Student: The target is a ferrous iron transporter FeoA-like domain-containing protein, and the binder is a nanobody.

Target sequence: MKMSDLAVNQQARVLAFAGGDTSYCQQLMAMGMLPNTVFTVLRVAPLGDPIEIDIRGMTLCLRKREANCFIIEAC

Starting nanobody: QLQLVESGGGLVQAGGSLRLSCTASGSGLVMGWFRQGPGKEREFVASIRVSDGITYYVDSVKGRFTISRDNAKNTLYLQMNSLKSEDTAVYYCAAILSSEIGDEPHWGKGTRVTVSS

Predicted structure:
């Protein structure tokens, strides 16, 4: 499923990286977006971009390009 | 202007150990190590969140590498044990200053690690 399918306050888990811009993917890993990591959606803009998430107490602001870096599943 | 200077690279035999250091003139939200192997893109290795010390590792180095930070010295370390030939790379210290992805990390100059069989 895609990041844009999630609602505010919904939790999801990172399953794997789907490819895309390697620089963005590597930065996301450094911020804690690694397989099996759970995150919570804090805010979603009306068009699904940008999305704010909480990951282990850190807020990240993601755009569609960055969200395409990984595959998720809803918790 | 954030300055990052790596040291501690060198030639080591497989199974050996090295400790990398990075002296920084300041800190970011996240400090980390990235590496670039021959003909490859730069990849994430390990990071530490400055506010609470939480660490993250790429799976290929878990259990072998340990990241740590000395706040008093503004120095970041990477202890690398049980080195393998695939760990051969230029290792870069990095500081990520913003929670908005897309801002370029601040990079050090790199230090070369060569693991021979």

Where is the binding site?

Tutor: It spans a target helix including Tyr24 to Met31, strand residues such as Met58, Leu60 and Cys61, and loop residues such as Arg56. All structures and effects on binding here are computed, not measured. Numbering is sequential along each chain, not by an antibody scheme.

Student: What happens with tyrosine in place of the binder's Ser47?

Tutor: Ser47 rests against the target's Ala30 and hydrogen-bonds to its backbone. Predicted binding is greatly reduced. The model finds no reliable placement for this design, probably because the ring cannot fit so close to the helix.

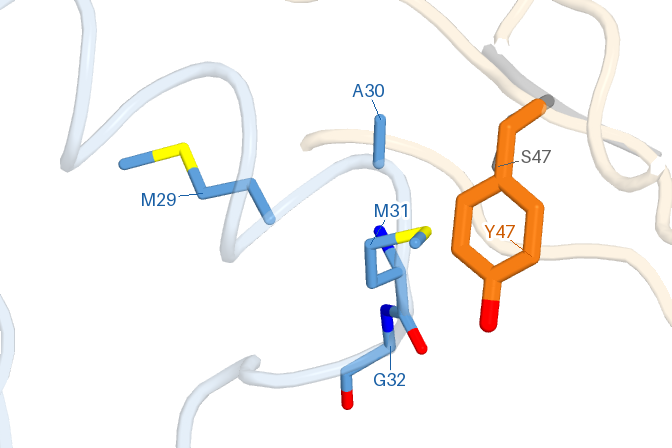
Tyrosine (orange) in place of Ser47 (gray), overlaid on the earlier pose, with target Met29 to Gly32 in blue. These views use one predicted model apiece and draw its polar contacts as dashes; the description keeps to bonds found in a majority of the models.

Student: And tryptophan in place of Leu29?

Tutor: Leu29 only grazes the target's Met58. The design is predicted to bind far worse, and its position is uncertain. There may be no room for so large a side chain.

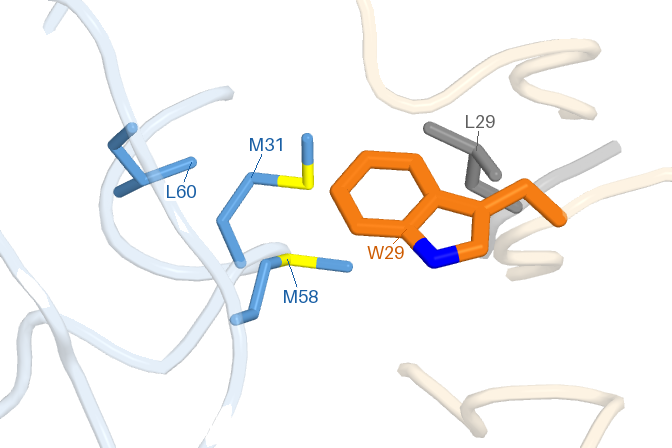
Tryptophan in place of Leu29, overlaid on the earlier pose, with target Met31, Met58 and Leu60.

Student: What about aspartate in place of Glu100?

Tutor: Glu100 brushes the target's Cys61. Predicted binding is improved, and the substitution is kept. Aspartate touches just as lightly, but the binder's Ser99 now meets target Leu60 and forms a backbone-to-backbone hydrogen bond with Cys61. The shorter side chain may let the loop settle against that strand.

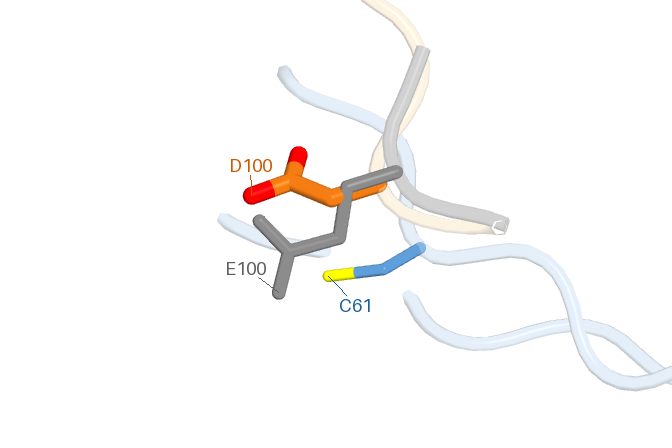
Aspartate in place of Glu100, beside target Cys61.

Student: Arginine in place of Ile101?

Tutor: Ile101 nestles among the target's Tyr24, Gln27, Leu28, Met31 and Leu62, its backbone bonded to that of Cys61. Predicted binding is essentially unchanged, so isoleucine stays. Arginine lies against target Tyr24 and Arg63 and forms a salt bridge with Glu66. That gain may be offset by repulsion from Arg63 and by binder Ser99 trading its Leu60 and Cys61 contacts for a bond to target Thr59.

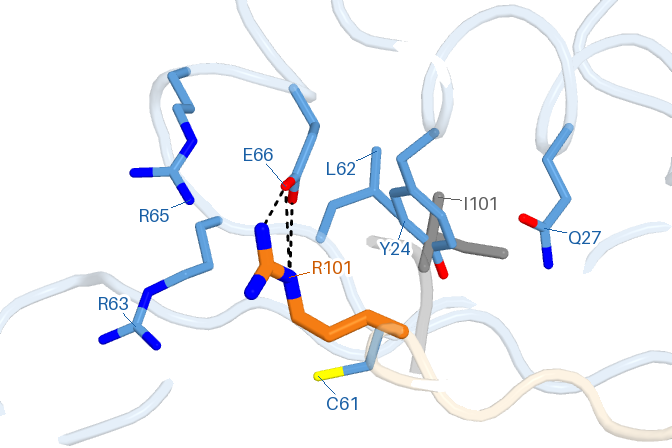
Arginine in place of Ile101, with target Tyr24, Arg63 and Glu66.

Student: How about serine in place of Arg49, with glutamate in place of Ile54?

Tutor: Arg49 hydrogen-bonds to the target backbone at Ile55 and Arg56 and leans on Met58, while Ile54 hardly reaches Arg56. Predicted affinity falls. Neither new residue holds a lasting contact. Losing arginine's bonds is a plausible cause, though the two effects cannot be separated.

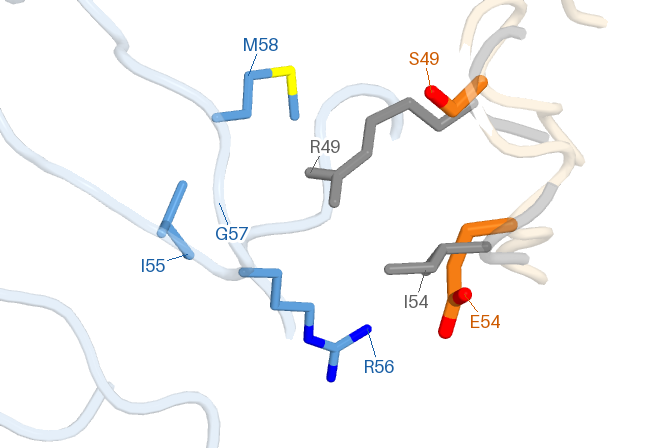
Serine and glutamate in place of Arg49 and Ile54, with target Ile55 to Met58.

Student: And tyrosine in place of Arg49, alone?

Tutor: This replaces the same backbone bonds and Met58 contact, and is predicted to impair binding. Tyrosine touches target Met31, Arg56 and Met58 and bonds to the Met31 backbone, but the binder's Val30 and Tyr56 lose Met31. The ring seems to displace its neighbours.

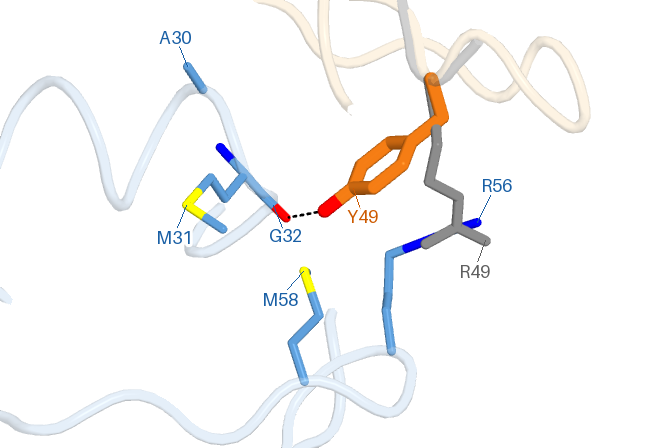
Tyrosine in place of Arg49, the old binder overlaid on the new pose, with target Met31, Arg56 and Met58.

Student: What does tyrosine do in place of Ile101?

Tutor: Isoleucine sits between the target's helix and Leu62. By the model, this design is far less likely to bind, and it has no dependable pose. Since flexible arginine is tolerated, the trouble may be the rigid ring more than size alone.

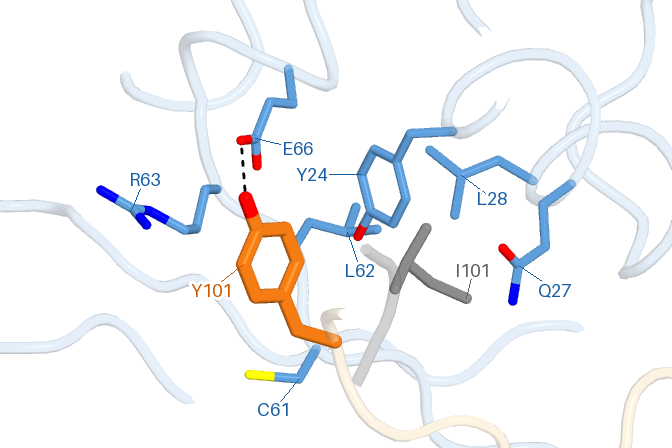
Tyrosine in place of Ile101, with target Tyr24, Leu28 and Leu62.

Student: Tyrosine in place of Ser47, together with methionine in place of Asp100?

Tutor: Ser47 bonds to the target's Ala30, and Asp100 skims its Cys61. Predicted affinity falls steeply, with no clear binding arrangement. Tyr47 does that by itself, so this says little about methionine.

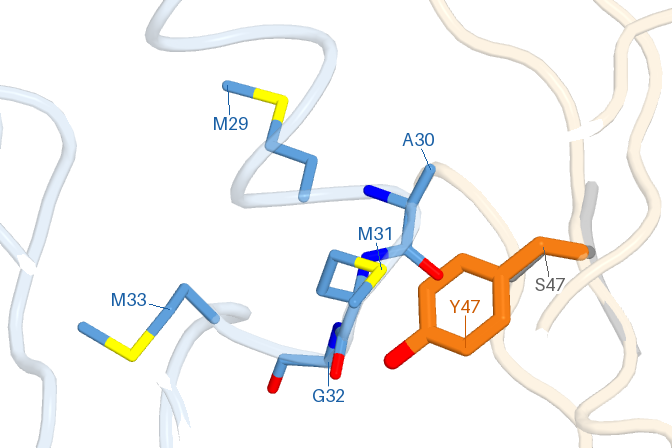
Tyrosine in place of Ser47, overlaid on the earlier pose, with target Met29 to Met33.

Student: Valine in place of Ser98, with phenylalanine in place of Ile101?

Tutor: Ser98 lightly touches the target's Met31, and Ile101 bridges helix and strand. The design is predicted to bind much worse and cannot be placed with confidence. The resemblance to Tyr101 points to the ring, although valine may contribute.

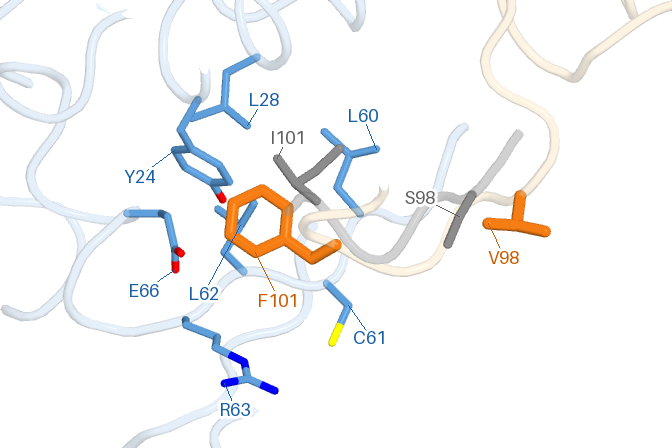
Valine and phenylalanine in place of Ser98 and Ile101, overlaid on the earlier pose, with target Tyr24, Leu28 and Leu62.

Student: What about serine in place of Gly102?

Tutor: Gly102 grazes the target's Tyr24. Predicted affinity rises, and Ser102 joins Asp100 in the best design so far. Serine also just grazes Tyr24, and binder Ile101 loses target Met31, so the contacts do not explain the gain. Replacing glycine may steady the loop.

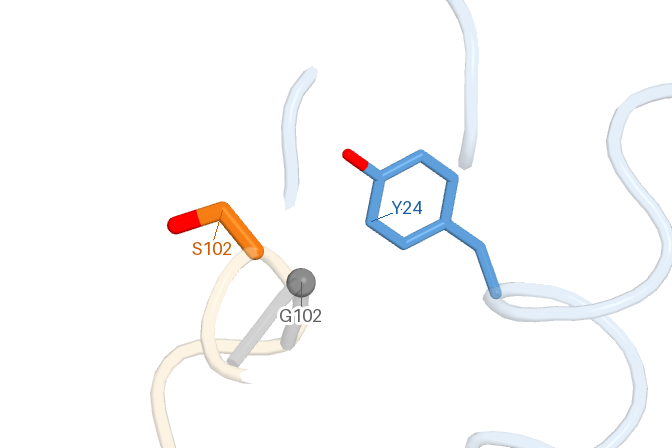
Serine in place of Gly102, near target Tyr24.

Student: Leucine in place of Pro105?

Tutor: Pro105 lies against the target's Gln27. Predicted binding is sharply reduced. Leucine keeps that contact, but the binder's Ser99 and Ile101 both lose their backbone bonds to target Cys61. Proline's rigidity probably shapes the loop for that pairing.

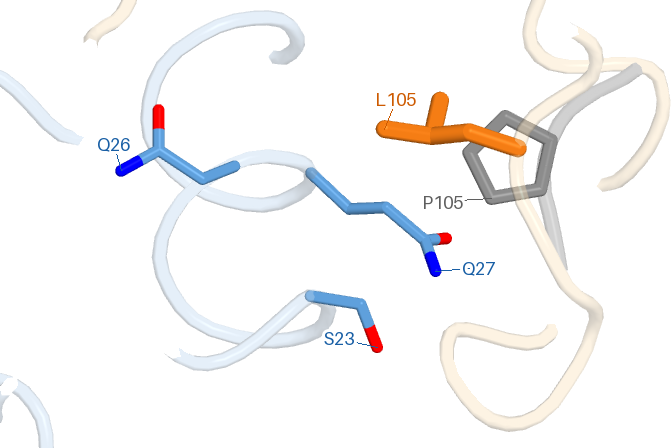
Leucine in place of Pro105, with target Ser23, Gln26 and Gln27.

Student: And arginine in place of Ser98?

Tutor: Ser98 has only its faint contact with target Met31. This design is predicted to bind worse. Arginine engages Met31 no further, and both backbone bonds to target Cys61 disappear, suggesting that the loop shifts.

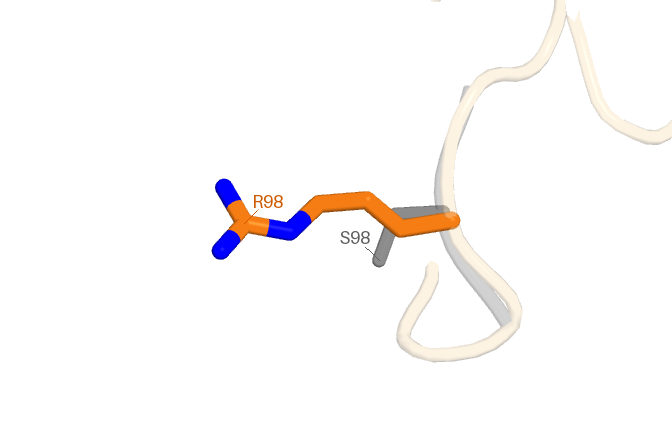
Arginine in place of Ser98, with no target residue near enough to draw.

Student: Tryptophan in place of Val30, with glutamate in place of Tyr56?

Tutor: Both original residues touch the target's Met31, and Tyr56 also covers its Gly32, Leu34 and Arg56. The pair is predicted to impair binding severely. Tryptophan reaches target Ala30, Met31 and Met58, and glutamate forms a salt bridge with Arg56. However, binder Arg49 loses Met58, and Ile101 loses its Cys61 bond. Crowding by tryptophan, loss of the tyrosine ring, or both could be responsible.

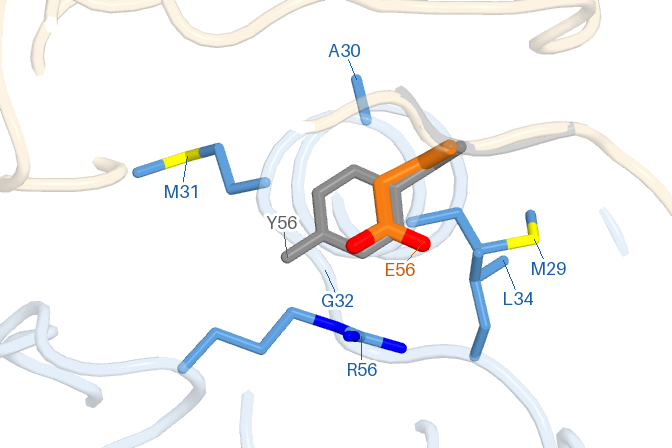
Glutamate in place of Tyr56, with target Met31, Gly32, Leu34 and Arg56.

Student: How does proline fare in place of Arg49?

Tutor: Arg49 here bonds to the target's Arg56 backbone and rests on Met58. Predicted affinity falls a long way. Proline keeps only Met58, and binder Ile101 loses its bond to target Cys61. Proline cannot donate a hydrogen bond and may also distort the backbone.

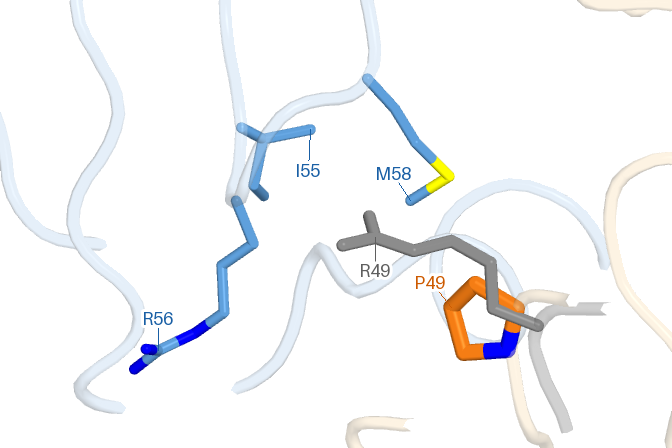
Proline in place of Arg49, with target Ile55, Arg56 and Met58.

Student: And methionine in place of Arg49?

Tutor: The same two contacts are at stake, and predicted binding is greatly reduced. Methionine reaches target Met58 but offers no bond to Arg56, and binder Ser99 loses its strand contacts. Length and hydrophobic contact apparently cannot replace arginine's polar tip.

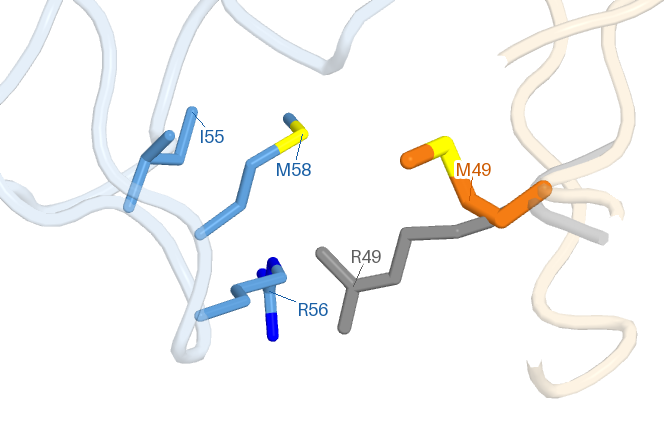
Methionine in place of Arg49, with target Ile55, Arg56 and Met58.

Student: Histidine in place of Ser98, with proline in place of Glu104?

Tutor: Ser98 brushes the target's Met31, and Glu104 its Ser23. The design is predicted to bind better, and both substitutions are carried forward. Histidine barely meets target Met31 and proline barely meets Gln27, while binder Ile101 regains Met31 and gives up Leu62. Proline may stiffen the loop, but neither substitution can be credited alone.

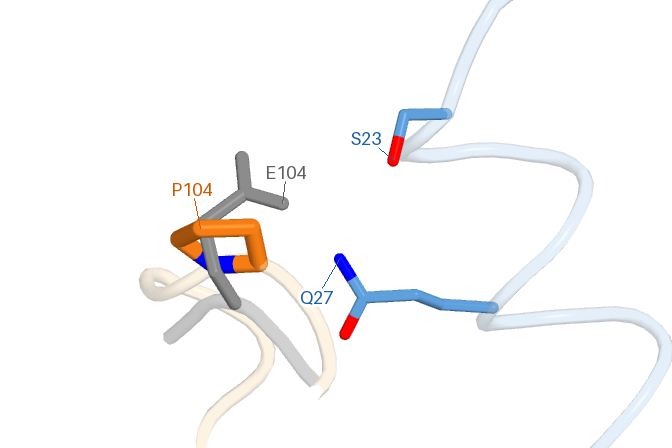
Proline in place of Glu104, with target Ser23 and Gln27.

Student: In this background, what does methionine do in place of Arg49?

Tutor: Arg49 still holds the target's Arg56 backbone and Met58. By the model, the design is far less likely to bind. Methionine touches target Met31 and Met58, while the binder's Asp100 and Ile101 lose Cys61. The missing bond to Arg56 is again a likely cause.

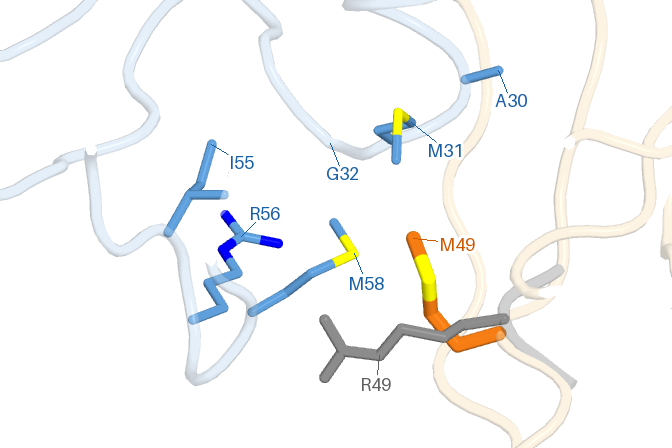
Methionine in place of Arg49, with target Met31, Arg56 and Met58.

Student: Valine in place of Arg49?

Tutor: Arginine starts with those same two partners. Predicted affinity falls sharply. Valine retains only target Met58, and the same Cys61 contacts go. It is probably too short and nonpolar for this position.

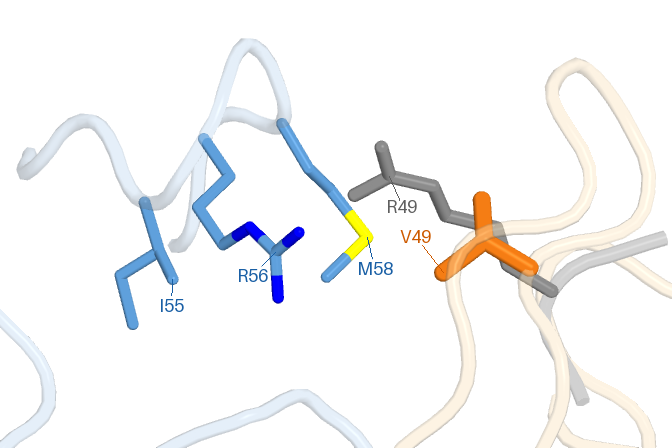
Valine in place of Arg49, with target Ile55, Arg56 and Met58.

Student: What about glutamine in place of Asp103?

Tutor: Asp103 skims the target's Gln27. Predicted binding is about the same, so aspartate stays. Glutamine is equally peripheral. Binder Ile101 gains a backbone bond to Gln27 while Asp100 loses target Cys61, changes that may cancel.

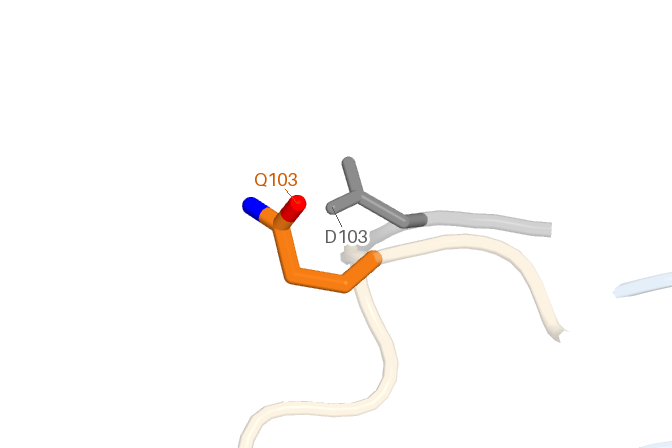
Glutamine in place of Asp103, with no target residue close enough to show.

Student: Which design is best overall?

Tutor: The one carrying His98, Asp100, Ser102 and Pro104. It is predicted to bind far better than the start, with moderate confidence in the modelled interface.

Its sequence: QLQLVESGGGLVQAGGSLRLSCTASGSGLVMGWFRQGPGKEREFVASIRVSDGITYYVDSVKGRFTISRDNAKNTLYLQMNSLKSEDTAVYYCAAILHSDISDPPHWGKGTRVTVSS

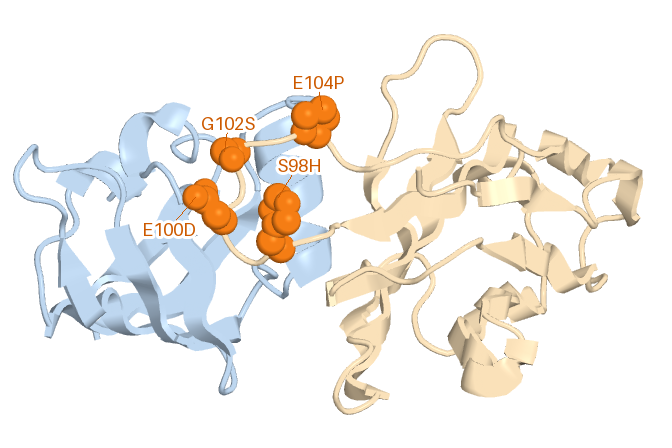
The whole final complex, with the target pale blue, the binder pale orange and the substituted side chains as orange spheres.

Student: So what does this target want from a binder?

Tutor: The predictions favor a close fit over the target's helix. The binder's Val30, Phe34, Phe44, Tyr56 and Ile96 supply hydrophobic and aromatic surface around target Ala30 and Met31, though none is varied alone. Binder position 47 suits a small hydrogen-bonding residue, and position 49 favors arginine, which reaches the target's Arg56 backbone.

They also favor a binder loop that pairs with target Cys61 through the backbones of Ser99 and Ile101, with isoleucine against the helix and proline at 105. All the predicted gains come from lightly contacting positions in this loop, probably through its shape. They disfavor aromatic rings at binder positions 29, 47 and 101, arginine at 98, nonpolar replacements for Arg49, and new contacts that cost both backbone bonds to Cys61.